# Mutating a nanobody against an HTH tetR-type domain-containing protein

The target is an HTH tetR-type domain-containing protein: MPKQVDPEARRRHVVDALFRVVVRDGLQRTSLRAVADEAGLNIGSLRHYFSGQQELMRFAMRSMLERVAVRLVDRVDEIGELVDYSRREQLALCTELLAELLPLDAHRRAEVTVFLDFNTAARTDPSLADLSRQTAEGVRDLVRRVLGRLDDAGTLRPGLDRAVETEKLASLVDGLGLNGVLHPEVLDPDLCHAVLRAHIEGLAR

The starting nanobody, numbered sequentially rather than by an antibody scheme, is: QVQLVETGGGLVQPGGSLRLSCTASGFTVSEYIMTWYRQAPGKQRELVAVIYSITGRTNYTDSVRGRFTISRDNTKNMVYLQMNSLKPEDTAVYYCNVLFSSSWGQGTQVTVSS

All structures and binding effects here are computed predictions, not measurements.

## T55V

What does T55V do to affinity for the target? It reduces predicted affinity. In the nanobody's CDR2 loop, T55 rests against target E66 and forms both side-chain and backbone hydrogen bonds with it. Valine is similar in size but has no hydroxyl, and only the backbone bond survives. Nanobody S53 picks up bonds to E66, while bonds to target D130 and D74 disappear. The missing hydroxyl is a plausible cause, and the starting design remains the incumbent.

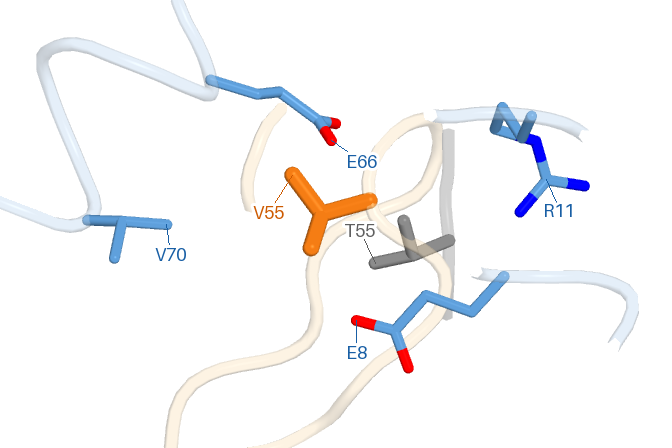
T55V near target E8, R11, E66 and V70, with the old side chain gray, the new one orange and target residues blue. The close-ups each come from a single predicted structure, whose polar contacts are dashed; the discussion ignores those that don't recur across predictions.

## Y52K and N59Y

What is the net effect of Y52K with N59Y? A large predicted loss in binding. In the incumbent's CDR2, Y52 lies against target E66, A69 and V70, while N59 hydrogen-bonds to target D74. The mutant has no reliable modelled pose, so its contacts cannot show which mutation is responsible.

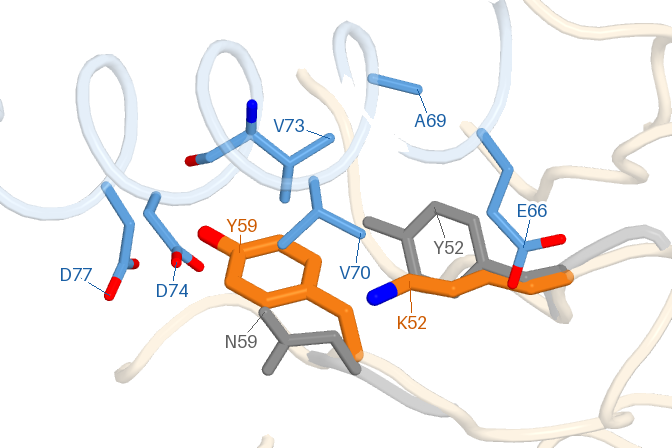
Y52K and N59Y laid onto the earlier design's pose, near target E66, A69, V70 and D74.

## R57H and L99F

Does binding rise after R57H and L99F? No, it is predicted to fall sharply. R57 in CDR2 has no consistent target partner, and L99 in CDR3 makes a backbone hydrogen bond to target Q134. The mutant cannot be placed with confidence, and these sparse contacts do not explain why.

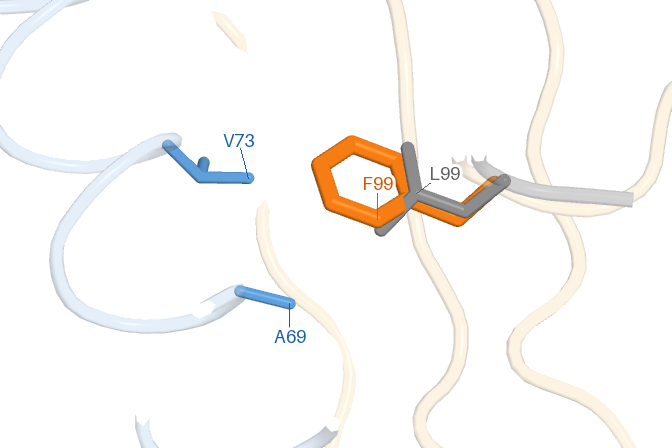
L99F beside target A69 and V73.

## S30D and R57Y

Should we expect S30D with R57Y to leave binding intact or change it? The prediction is a change, much for the worse. S30 in CDR1 makes a backbone hydrogen bond to target R62, while nanobody R57 makes no lasting contact. The pair makes the nanobody more negative, which might suit this acid-rich site poorly, but without a dependable pose that is a guess.

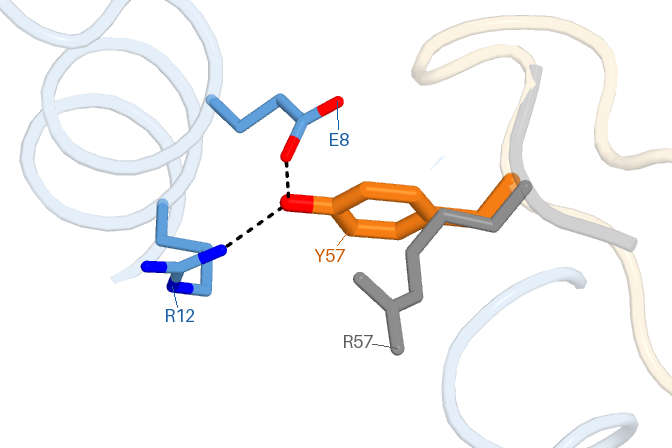
R57Y beside target E8 and R12.

## T55S and L99F

Is the mutant with T55S and L99F the better binder? Yes, it is predicted better, and it becomes the incumbent. Serine keeps a hydroxyl and the hydrogen bonds to target E66, though it gives up threonine's packing. F99 retains the backbone bond to target Q134 and adds a nonpolar contact with target A69. Either mutation could account for the gain.

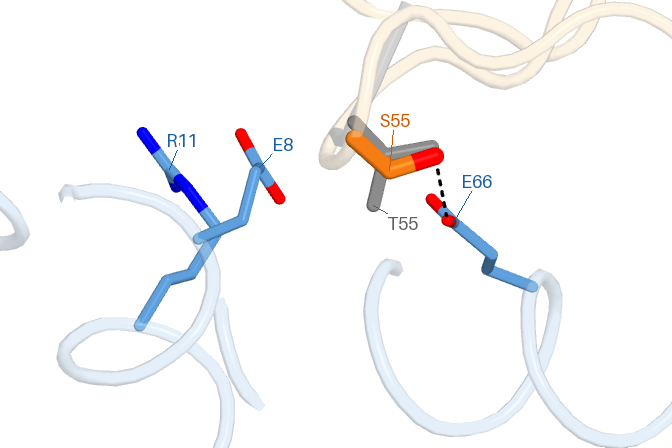
T55S beside target E8, R11 and E66.

## N59H

Does N59H compromise recognition of the target? No, predicted recognition improves, and H59 is carried forward. Histidine trades asparagine's hydrogen bond to target D74 for one to D77, and leans on target V73. A ring that can both pack and hydrogen-bond probably suits this mixed surface. Nanobody F99 also reaches V73, and S53 gains a backbone bond to target E66, though F100 loses its own to target G138.

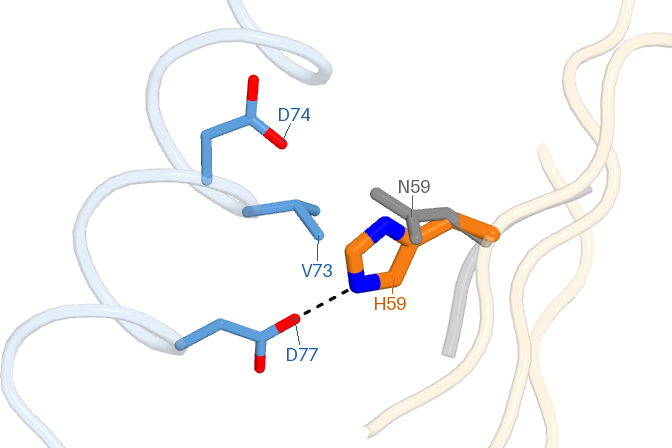
N59H beside target V73, D74 and D77.

## Y52F

What does Y52F do to affinity? It greatly reduces it in the prediction. Phenylalanine lacks only tyrosine's hydroxyl and touches the same target residues, E66, A69 and V70. Neighbouring nanobody residue S53 loses a hydrogen bond to target R62, but the contacts hardly explain so large a drop.

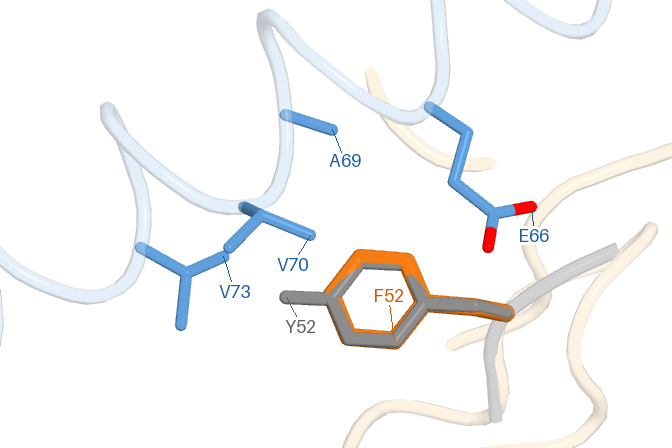
Y52F beside target E66, A69, V70 and V73.

## F99Y and F100S

What is the net effect of giving the incumbent F99Y and F100S? A predicted loss in binding. In CDR3, Y99 still meets target A69 and V73 but drops the backbone bond to Q134. F100 spans target L72 and G138, whereas the small, polar serine reaches only G138. Reduced hydrophobic contact may be the cost, though the two mutations cannot be separated.

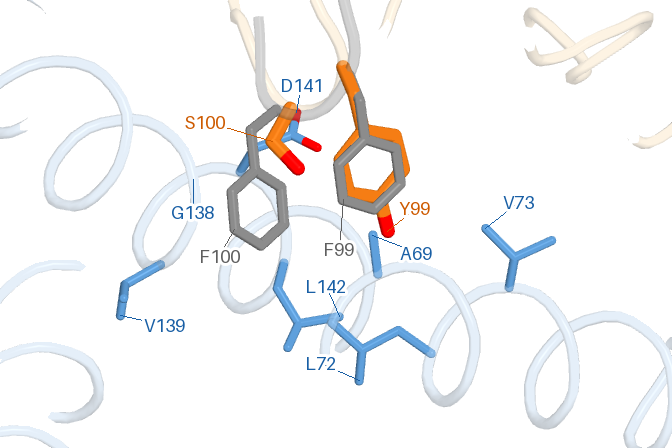
F99Y and F100S near target A69, L72, V73 and G138.

## S55D and H59N

Does binding rise with S55D and H59N? No, computed binding falls steeply. Aspartate touches target E8 and replaces serine's hydrogen bonds to target E66 with a nearby like charge. N59 only grazes target V73 and D74, losing histidine's bond to D77. Nanobody R57 gains a salt bridge to E66, but S30 and S53 lose hydrogen bonds. Repulsion and weaker packing probably both contribute.

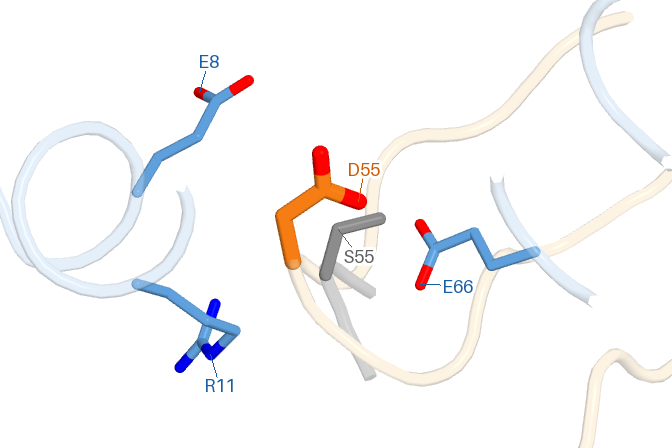
S55D beside target E8, R11 and E66.

## F100E

Should F100E leave binding intact or change it? It is predicted to make binding far worse. Glutamate does find partners, forming a salt bridge with target R145 and a hydrogen bond to the backbone of L142. However, it gives up phenylalanine's contact with target L72, and nanobody E31, S53 and I54 lose contacts too. New polar bonds seem a poor exchange for a ring against this nonpolar patch.

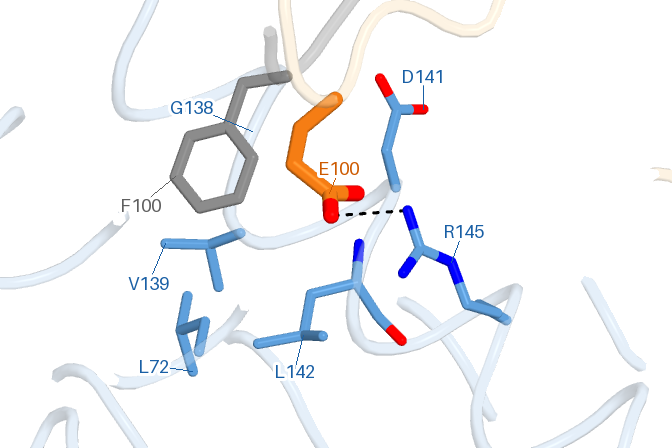
F100E near target L72, G138, L142 and R145.

## I33V and R57E

Is the mutant with I33V and R57E the better binder? No, it is predicted worse. I33 in CDR1 presses against target E66, while the shorter valine merely brushes A69. Nanobody R57 only skims target E8 and V70, but glutamate puts a like charge near E8. Nanobody F99 also loses its bond to target Q134. Together these costs may outweigh gains elsewhere, such as a bond from nanobody T61 to target D77.

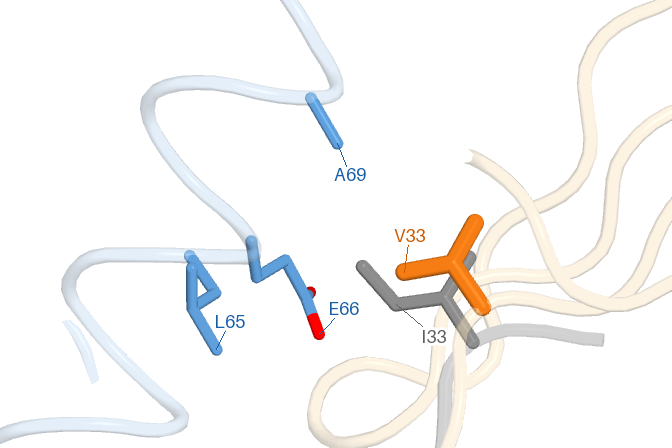
I33V beside target L65, E66 and A69.

## S30L and F100W

Do S30L and F100W compromise recognition? No, modelled recognition improves, and both join the incumbent. Tryptophan keeps phenylalanine's contacts with target L72 and G138 and extends to L65, T135 and V139. L30 loses serine's backbone bond to target R62 and scarcely reaches it. The larger ring covering a mostly hydrophobic patch is an appealing explanation, but neither mutation is tested alone.

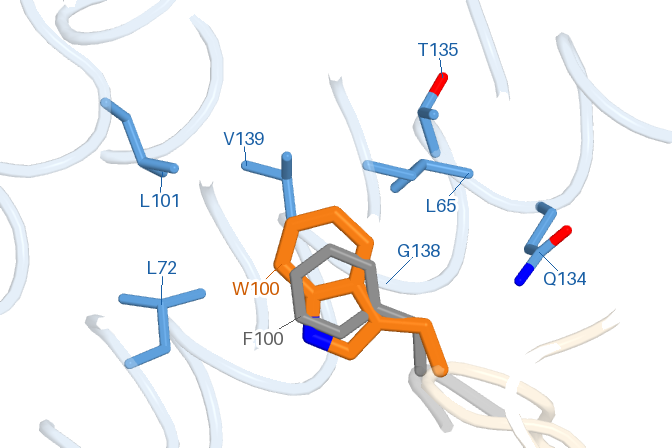
F100W among target L65, L72, T135, G138 and V139.

## I54V

What does I54V do to affinity? It leaves predicted affinity about the same, so the incumbent keeps I54. Valine preserves this CDR2 position's packing against target R11, F59 and R62 and its backbone bond to E66. It loses the backbone bond to R11 and the packing against E66. A slightly smaller branched, nonpolar side chain apparently suffices.

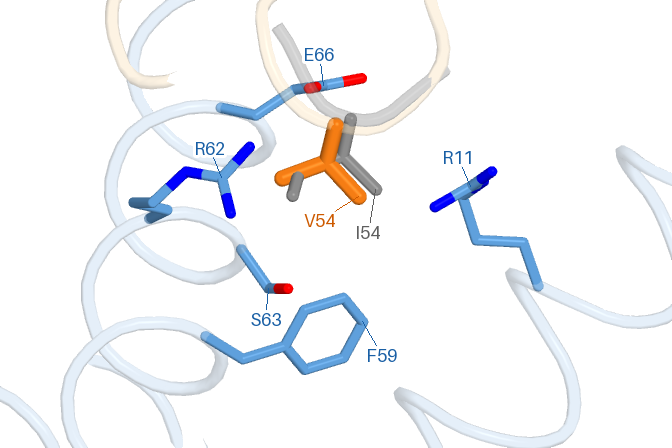
I54V near target R11, F59, R62 and E66.

## V50Y and W100Y

Where do V50Y and W100Y leave binding, on balance? At a heavy predicted loss, with no trustworthy pose. V50 in CDR2 has no regular target contact, whereas nanobody W100 covers the patch around target L72 and V139. Tyrosine might crowd the nanobody at position 50 or fit that patch poorly at 100, but neither idea can be checked here.

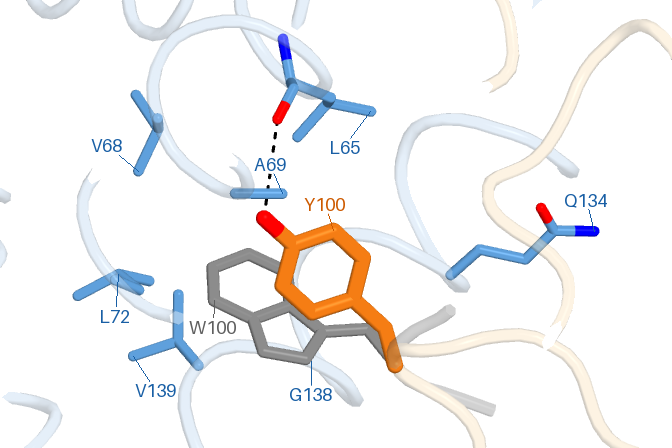
W100Y near target L65, L72, G138 and V139.

## E31K and I54T

Does binding rise after E31K and I54T? No, it is expected to fall a long way. E31 in CDR1 forms a salt bridge with target R58 and a backbone bond to R62. Lysine reverses the charge and loses both. T54 adds a hydrogen bond to target E66 but no longer touches F59, and nanobody Y32 and S53 lose hydrogen bonds. Both the charge reversal and the more polar position 54 could be to blame.

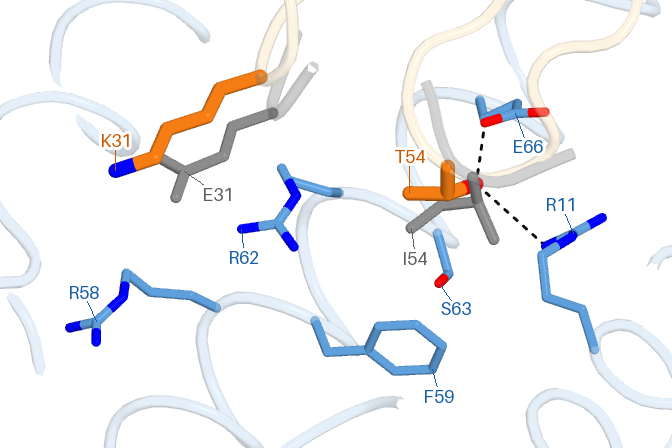
E31K and I54T near target R11, R58, F59, R62 and E66.

## Y52F on the L30 and W100 background

Should we expect Y52F to leave this incumbent's binding intact? No, the prediction is again far worse. Either ring sits against target E66, A69 and V70. This time nanobody I54 loses target F59, while Y32 and S102 gain hydrogen bonds to target R58 and E137, respectively. The repeat suggests that the hydroxyl matters, although the contacts do not reveal how.

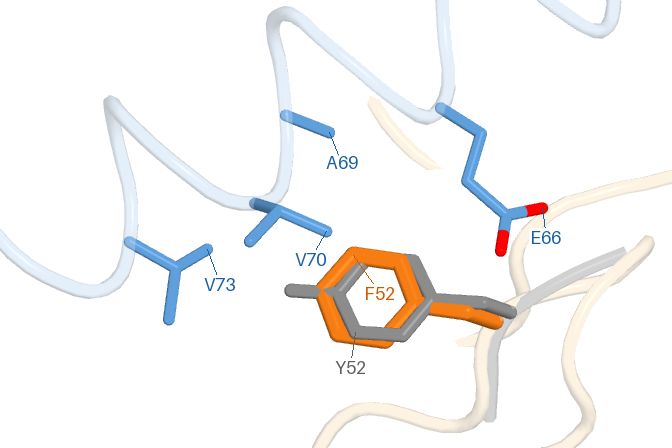
Y52F near target E66, A69, V70 and V73.

## I33Y and S55H

Do I33Y and S55H make a better binder? No, they make a much worse one in the prediction, with no convincing placement on the target. In the incumbent, both positions meet target E66, I33 through packing and S55 through hydrogen bonds. Bulky rings may not fit around that glutamate, though this remains speculation.

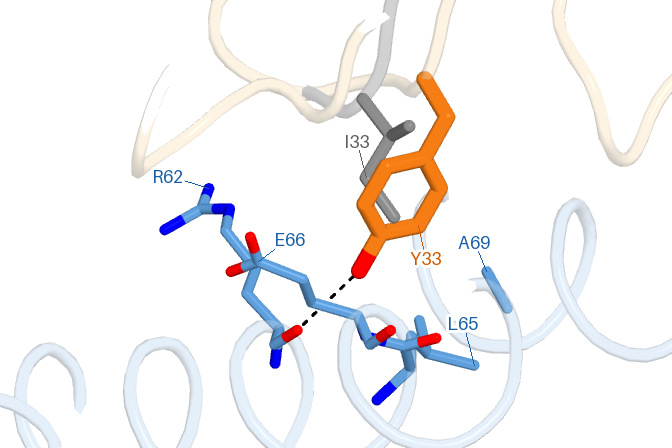
I33Y beside target R62, L65, E66 and A69.

## F99L

Does F99L compromise recognition? No, predicted recognition is essentially unaffected, and F99 stays. Phenylalanine contacts target A69 and makes a backbone bond to Q134, while leucine only brushes them. Nanobody W100 trades target L65, T135 and V139 for A69 and D141. The ring at 99 seems dispensable here, which hints that T55S mattered in their earlier joint gain, though the background has since changed.

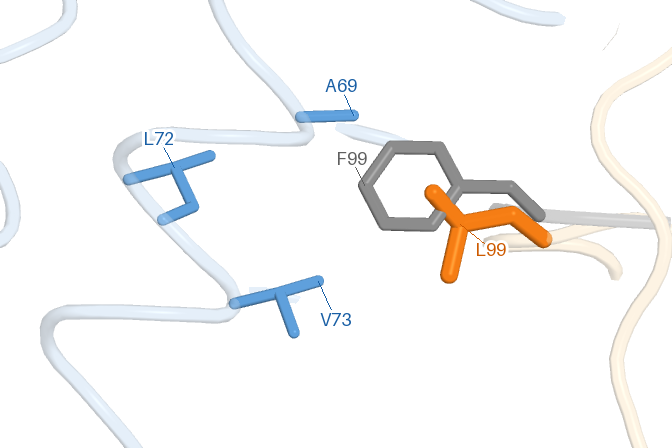
F99L beside target A69, L72 and V73.

## The resulting design

The best design carries S30L, T55S, N59H, L99F and F100W. It is predicted to bind far better than the start, and its interface is modelled with confidence.

Its sequence is: QVQLVETGGGLVQPGGSLRLSCTASGFTVLEYIMTWYRQAPGKQRELVAVIYSISGRTHYTDSVRGRFTISRDNTKNMVYLQMNSLKPEDTAVYYCNVFWSSSWGQGTQVTVSS

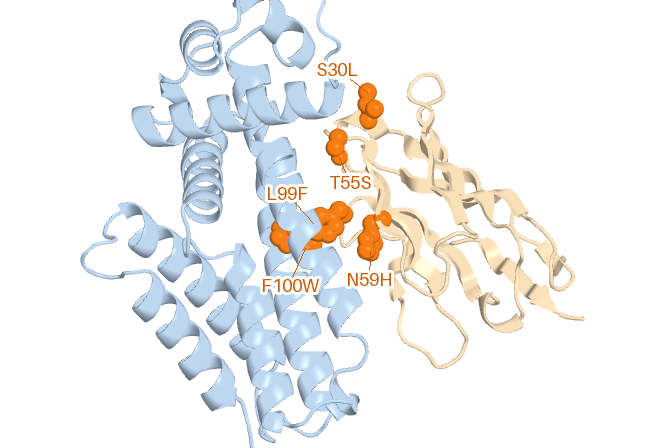
The whole final complex, with the target pale blue, the nanobody pale orange and side chains that differ from the start as orange spheres.

## What this target wants from a binder

The predictions favor a CDR2 fitted closely around target E66. That means tyrosine at nanobody position 52, a branched nonpolar residue at 54 (isoleucine or valine), and a small hydroxyl-bearing residue at 55. Histidine is preferred to asparagine at 59, where its packing against target V73 persists in the final design, although its bond to D77 does not.

In CDR3, they favor a large, mostly nonpolar aromatic residue at 100, with tryptophan covering target L65, L72, T135, G138 and V139 in the best design. Nanobody position 99 accepts phenylalanine or leucine. In CDR1, they support keeping E31 opposite target R58 and I33 against target E66, though that evidence comes from paired mutations.

The clearest things to avoid, by these predictions, are removing the hydroxyl at nanobody position 52 or 55 and putting glutamate at 100, even when it gains a salt bridge. The paired mutants also caution against acidic residues near target E8 and E66, lysine at nanobody position 31, and bulky rings at 33, 50 or 55.